An asparagine on one helix of the target, a YolD-like family protein from Paenibacillus, marks the site addressed here: a polar side chain among leucines and isoleucines, hydrogen bonded to the backbone of two loops of the starting nanobody (VHH). Every structure and outcome described is a prediction, and none rests on a measurement.

Target sequence: MLPEHKALLKQWAVSQYDISMPTLDEDQLQDINLIITRCLEEKCIVEVIYYESKRFKSVWGRILRCDLHAGNLMLENSDSDRISIPLQFIKDIHLQ

Starting nanobody sequence: QVQLQESGGGLVQPGGSLRLSCAASGFTSDNYVDSWVRQAPGEGREWVSSIDEPIGYIYYADSVKGRFTIARDNVKNTLYLLMDSLKSDDTAVYYCARGFVLQIGEGDAYWGQGTQVTVSS

Predicted structure:
Amino acid sequence: MLPEHKALLKQWAVSQYDISMPTLDEDQLQDINLIITRCLEEKCIVEVIYYESKRFKSVWGRILRCDLHAGNLMLENSDSDRISIPLQFIKDIHLQ
Amino acid sequence: QVQLQESGGGLVQPGGSLRLSCAASGFTSDNYVDSWVRQAPGEGREWVSSIDEPIGYIYYADSVKGRFTIARDNVKNTLYLLMDSLKSDDTAVYYCARGFVLQIGEGDAYWGQGTQVTVSS
């Protein structure tokens, strides 16, 4: 599939008001697991890319907690604001 | 090719004990979160306990804290649930589930077939 065709299909899905995230593959899921595990220990700064309100958004902060029961990841940004992101909407996490 | 197989369910009297096992095979990663989930007849699923040593996560539902213990034997690739002081409210089918952090809350995890636990006098 050409990259422009994949982007067009994604845009069409977003425009239909019944939008789902793309499915992450096992390599992506394992990479995210490893980053969370490391940053809970080392308090690294991460960028979290997540789906919200029909858009992908980014937030930066250090990981305070990963709550598997509640299903969210809690971050603290540079202003000491606590930001809670539902795990189901996380697309990617990058070390900074 | 991946498979989770629960065992150790049965009939037990109130106050009794039971040990559930979940044998995992065919998995290629060792960075999974393992969980026990139960479902009583006519009810939704209730998350009972989870374990992931690398993430530092161990969870127990309030209804089982102090009575149940989750453990994982990485050599045998087997998850356990040690259940003590069982009550009639613990009667349910118990499932094990295995997945990455982002899969656990969405039902995309791998699931076993379930094992019945019945607590009755």

Residues are numbered sequentially along each chain, not by an antibody scheme. The asparagine is target Asn33, and its partners are binder Asn31 in CDR1 and Val101 in CDR3, the first and third complementarity-determining loops. Each mutant is made from, and compared with, the best design so far, called the incumbent.

The first mutant combines Ser29 to Leu in CDR1 with Glu106 to Val in CDR3, and it ranks worse than the starting design. Originally, Ser29 grazes target Gln30 and Glu106 rests against target Gln88. Both mutations put hydrophobic groups near polar amides, a possible mismatch, but the mutant cannot be placed reliably and neither can be singled out.

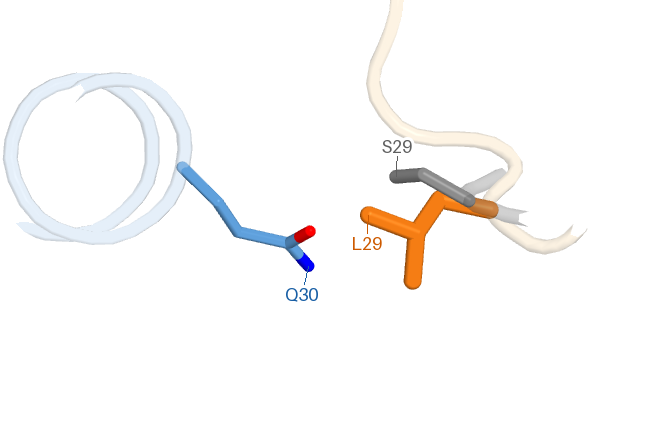
Ser29 to Leu, overlaid on the earlier pose beside target Gln30, with the old side chain gray, the new one orange and the target blue. In every panel, a dashed line is a polar contact in that particular model; the text counts only contacts that most of the models share.

Asp34 to Ser, in CDR1, is inferior by the score. Asp34 has no persistent contact with the target, and the mutant's binding geometry is uncertain, so contacts do not explain the result. The aspartate may help support the binder's own loops.

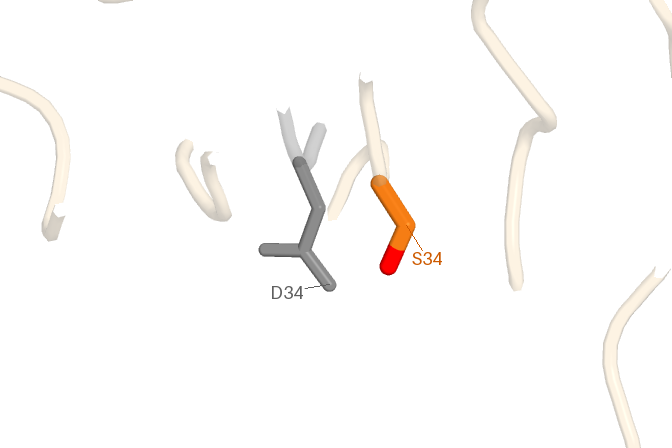
Asp34 to Ser, with no target residue near enough to be drawn.

Pairing Asn31 to Met in CDR1 with Gln103 to Trp in CDR3 gives a mutant that ranks worse. In the incumbent, Asn31 lies against target Leu34 while its backbone bonds to Asn33, and Gln103 touches target Leu29. No dependable pose emerges for the mutant; either larger side chain might crowd this helix.

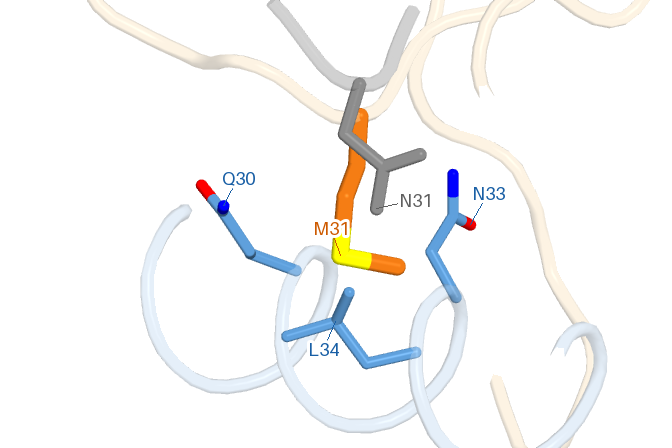
Asn31 to Met, overlaid on the earlier pose with target Gln30, Asn33 and Leu34.

Glu106 to Thr, in CDR3, ranks better and becomes the incumbent. Threonine meets target Gln88 as glutamate does, while binder Val101 loses its packing against target Asn33. The contacts offer no clear reason for the gain, although a short, neutral, polar residue may suit this spot better than a charged one.

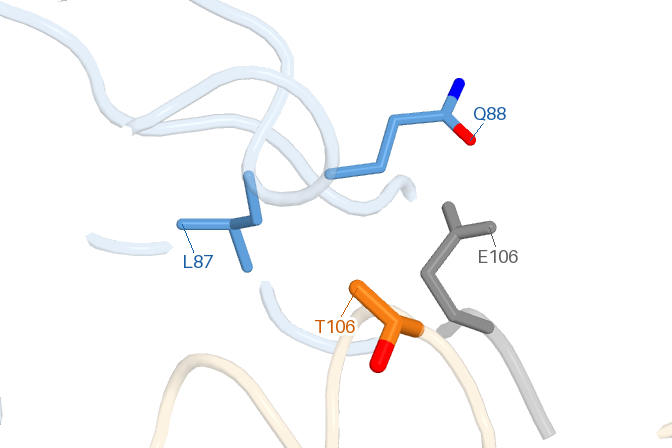
Glu106 to Thr, with target Leu87 and Gln88.

With Leu102 to Glu and Thr106 to Gln, both in CDR3, the design ranks far worse. Leu102 normally occupies a hydrophobic patch formed by target Leu29, Ile32, Leu87 and Ile90, and Thr106 touches target Gln88. The mutant has no trustworthy pose. The cost of burying a carboxylate in that patch is the likeliest cause, though the effect of Gln106 is not separated.

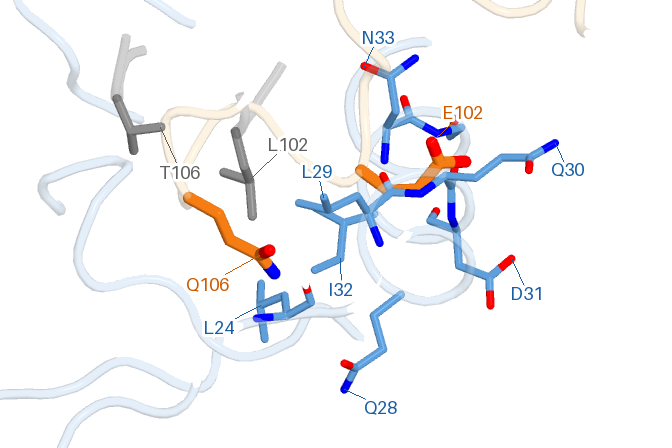
Leu102 to Glu and Thr106 to Gln, overlaid on the earlier pose with target residues including Leu29, Ile32 and Asn33.

A mutant carrying Ser29 to Val in CDR1 and Phe100 to Ser in CDR3 is far inferior by the score. Ser29 only brushes target Gln30, whereas Phe100 spreads across target Glu26, Leu29, Gln30 and Asn33. Serine could cover little of that helical surface, which plausibly explains why the mutant cannot be positioned with confidence, but Val29 may contribute.

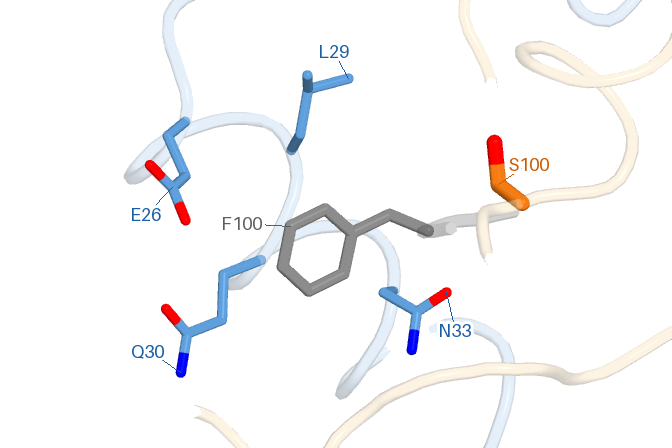
Phe100 to Ser, overlaid on the earlier pose with target Glu26, Leu29, Gln30 and Asn33.

Phe100 to Ile together with Ile104 to Val, both in CDR3, ranks far worse. These mutations replace the ring lying on the target helix and shorten a side chain touching target Leu68, and the resulting pose is unreliable. Both positions stay hydrophobic, which suggests that shape or reach matters at one or both.

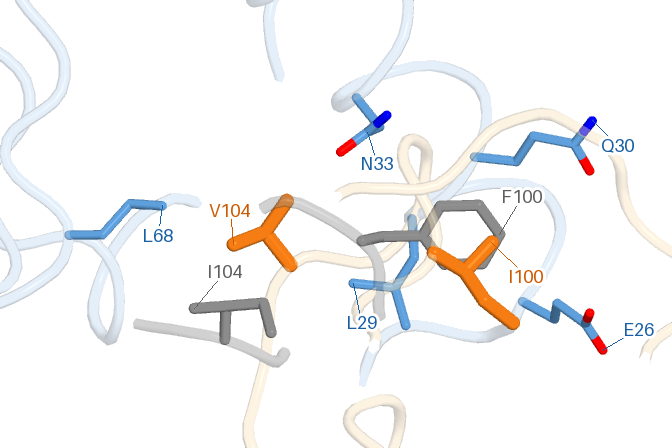
Phe100 to Ile and Ile104 to Val, overlaid on the earlier pose with target Glu26, Leu29, Gln30, Asn33 and Leu68.

Pro54 to Lys in CDR2 and Val101 to Ile in CDR3 yield a mutant that is superior by the score, and both are carried forward. Ile101 keeps the backbone hydrogen bond to target Asn33 and the contacts with Ile36 and Leu87, and adds packing against Asn33 and Leu68. Lys54 just reaches target Thr37, where proline has no lasting contact. Binder Val33 now meets target Leu68, binder Ile55 meets target Leu40, and binder Tyr57 bonds to the backbone of target His69, while Thr106 leaves target Gln88. Fuller hydrophobic packing and a CDR2 freed from proline's constraint could each contribute.

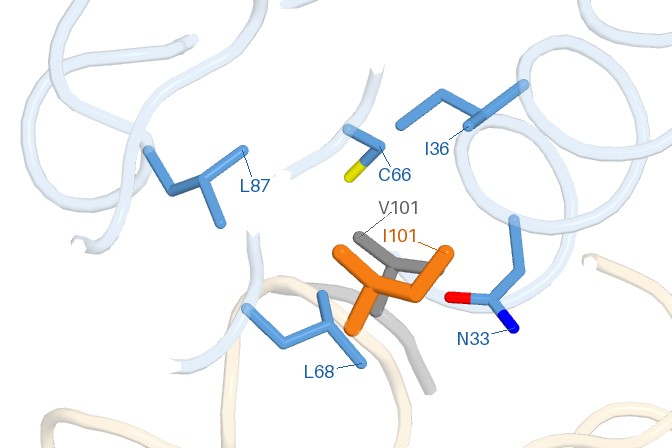
Val101 to Ile, with target Asn33, Ile36, Cys66, Leu68 and Leu87.

The CDR3 mutant with Phe100 to Leu and Gly105 to Pro ranks better and takes over as the incumbent. Leu100 covers target Leu29, Gln30 and Asn33, as the phenylalanine does at this stage, so an aromatic ring appears unnecessary. Pro105 settles against target Leu87, a contact glycine lacks, and binder Asn31 gains a hydrogen bond to target Gln30. Proline may also stiffen the loop, but the credit belongs to the pair.

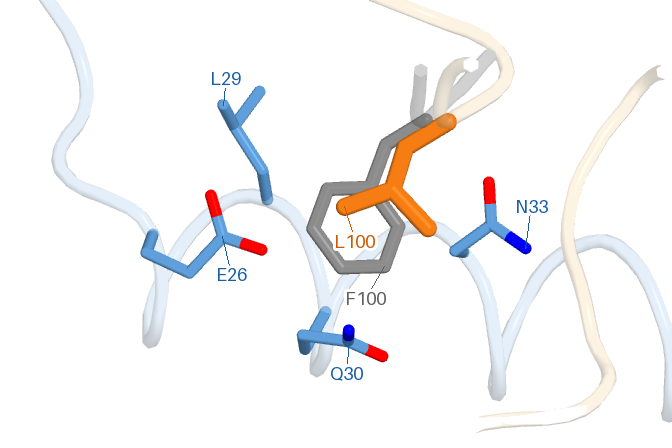
Phe100 to Leu, with target Glu26, Leu29, Gln30 and Asn33.

In CDR2, Asp52 to Ile with Ile58 to Thr is superior by the score, and both mutations are retained. Unlike the aspartate, Ile52 lightly touches target Thr37, Leu40 and Leu68; position 58 has no stable contact before or after. The binder shifts, and its Asn31 gains hydrogen bonds to target Asn33 and the Gln30 backbone, along with packing against Asn33. Binder Val33 and Tyr57 leave target Leu68, and Tyr57 loses its bond to target His69. Removing a charge near two leucines may help, as may the closer engagement of CDR1.

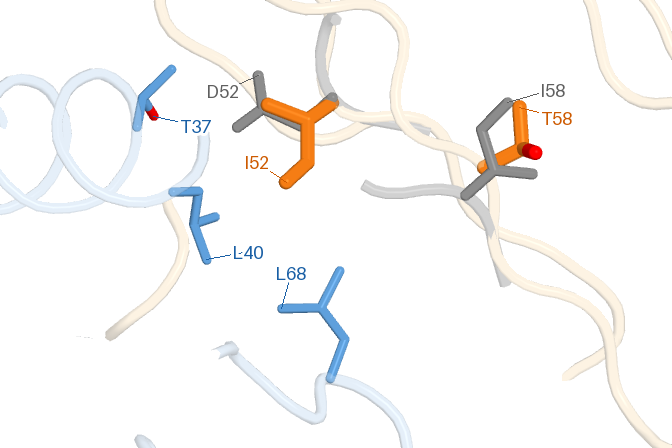
Asp52 to Ile and Ile58 to Thr, with the earlier binder overlaid on the new pose near target Thr37, Leu40 and Leu68.

Leu102 to Val plus Ile104 to Trp, in CDR3, ranks far worse. Val102 retains target Leu29, Ile32 and Ile90 and gains a backbone hydrogen bond to Asn33, but no longer reaches Leu87. Trp104 keeps target Leu68, adds Leu87, and bonds to the backbones of Leu68 and Gln88. Meanwhile, binder Ile101 loses target Leu68 and Pro105 loses target Leu87. The new hydrogen bonds apparently fail to compensate for disturbed hydrophobic packing.

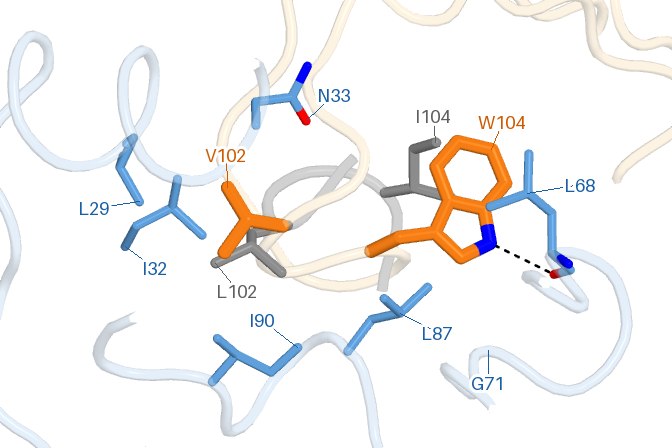
Leu102 to Val and Ile104 to Trp, with target residues including Leu29, Ile32, Leu68, Leu87 and Ile90.

The combination of Tyr59 to Ile in CDR2 and Leu100 to Ile in CDR3 is far inferior by the score. Ile59 still touches target Leu68 but lacks the tyrosine's hydrogen bond to the Cys66 backbone. Ile100 keeps target Leu29 and Asn33 but loses Gln30. The binder moves, bringing Pro105 against target Gly71, while Asn31 loses its packing against target Asn33 and hydrogen bonds to Asn33 and the Gln30 backbone. Both mutants containing Ile100 fare very poorly, suggesting that branching next to the backbone fits badly here, although neither isolates it.

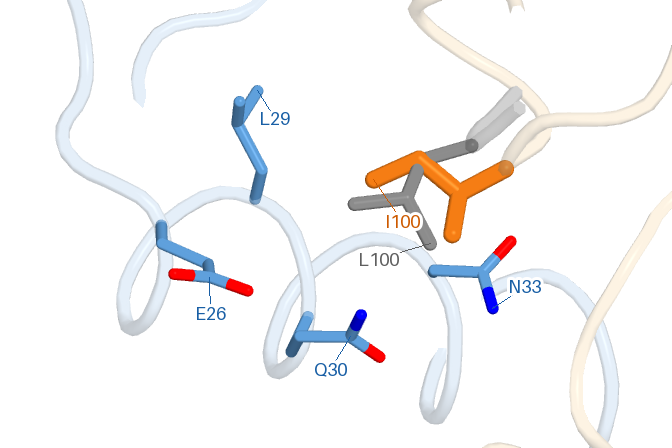
Leu100 to Ile, with target Glu26, Leu29, Gln30 and Asn33.

When Ser29 to Phe in CDR1 accompanies Tyr59 to Val in CDR2, the mutant ranks worse. Ser29 by now hydrogen bonds to target Gln30, and phenylalanine substitutes packing against Gln30 and Leu34. Val59 keeps target Leu68 but forfeits the bond to Cys66. Binder Asn31 trades hydrogen bonds with target Gln30 and Asn33 for a bond and packing at Thr37. The lost polar interactions probably outweigh the added ones.

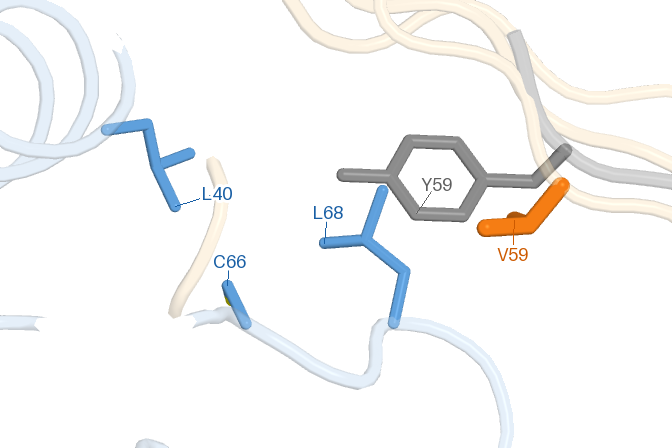
Tyr59 to Val, with target Leu40, Cys66 and Leu68.

Tyr32 to Pro in CDR1 with Ile55 to Leu in CDR2 proves inferior by the score. Tyr32 skims target Glu26, Gln30 and Asn33, whereas proline makes no consistent contact. Leu55 meets target Thr37, Leu40 and Glu41, just as isoleucine does. Binder Asn31 again gives up hydrogen bonds to target Gln30 and Asn33 in favor of Thr37, perhaps because the adjacent proline reshapes CDR1.

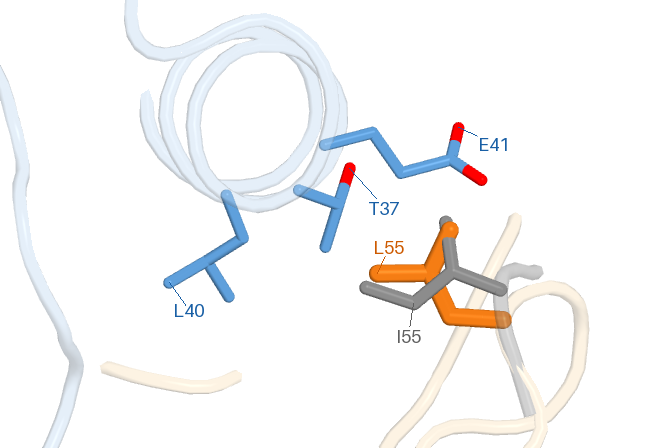
Ile55 to Leu, with target Thr37, Leu40 and Glu41.

On its own, Ile101 to Asn in CDR3 ranks far worse. Ile101 sits among target Asn33, Ile36, Leu68 and Leu87, and its replacement leaves no credible pose. Asparagine is similar in size, so the likely problem is an amide giving up water to enter mostly nonpolar surroundings.

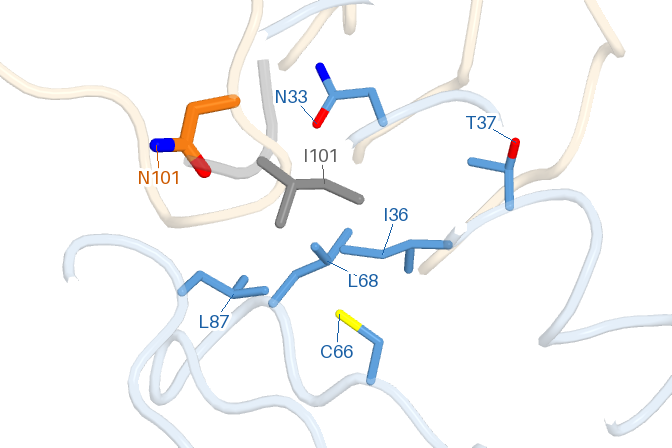
Ile101 to Asn, with target residues including Asn33, Ile36, Leu68 and Leu87.

Ile101 to Leu with Ile104 to Ser, both in CDR3, ranks about level with the incumbent, which stays in place. Leu101 preserves the backbone hydrogen bond to target Asn33 and the packing against Asn33, Ile36 and Leu68, but both it and Pro105 lose target Leu87. Ser104 drops the contact with target Leu68. Unless the two effects offset each other, position 101 accepts another aliphatic residue and Ile104 contributes little.

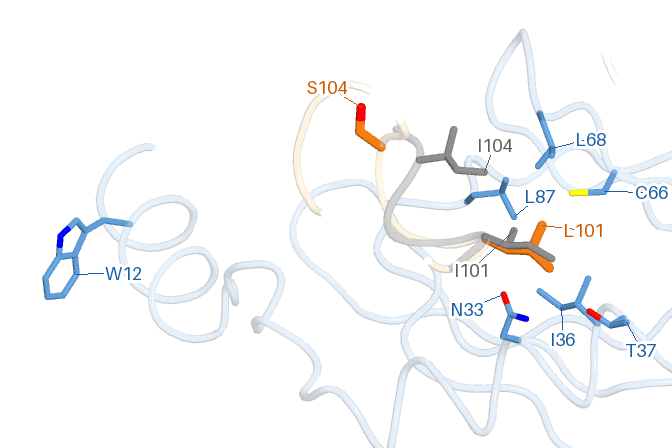
Ile101 to Leu and Ile104 to Ser, with target residues including Asn33, Ile36, Leu68 and Leu87.

The best design overall carries Asp52 to Ile, Pro54 to Lys, Ile58 to Thr, Phe100 to Leu, Val101 to Ile, Gly105 to Pro and Glu106 to Thr. It ranks far better than the starting nanobody, and its interface is predicted with confidence.

Final sequence: QVQLQESGGGLVQPGGSLRLSCAASGFTSDNYVDSWVRQAPGEGREWVSSIIEKIGYTYYADSVKGRFTIARDNVKNTLYLLMDSLKSDDTAVYYCARGLILQIPTGDAYWGQGTQVTVSS

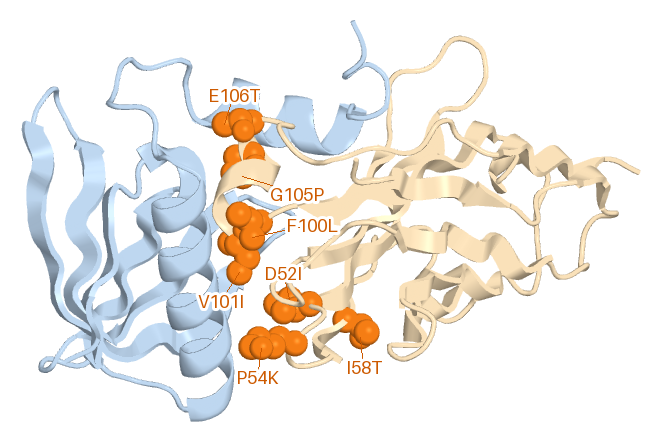
The final complex, with the target pale blue, the binder pale orange and the side chains that differ from the start as orange spheres.

Against this target, the predictions favor an aliphatic CDR3 core. Binder Leu100 lies along target Leu29, Gln30 and Asn33; isoleucine, or possibly leucine, at 101 packs by target Ile36 and Leu68 while its backbone bonds to Asn33; and Leu102 fills the patch of target Leu29, Ile32, Leu87 and Ile90, with Pro105 alongside. Around that core they favor hydrogen-bonding side chains: binder Ser29 and Asn31 toward target Gln30, Asn31 also toward target Asn33, and Tyr59 toward the target Cys66 backbone. In CDR2, the preferred design places Ile52, Ile55 and Tyr57 near target Leu40.

The clearest thing to avoid is a polar residue such as asparagine at binder position 101, and serine in place of binder Asp34 is also disfavored. Paired mutations argue more tentatively against charge or a shorter side chain at 102, serine or isoleucine at 100, tryptophan at 103 or 104, proline at 32, and hydrophobic replacements at 29, 31 and 59.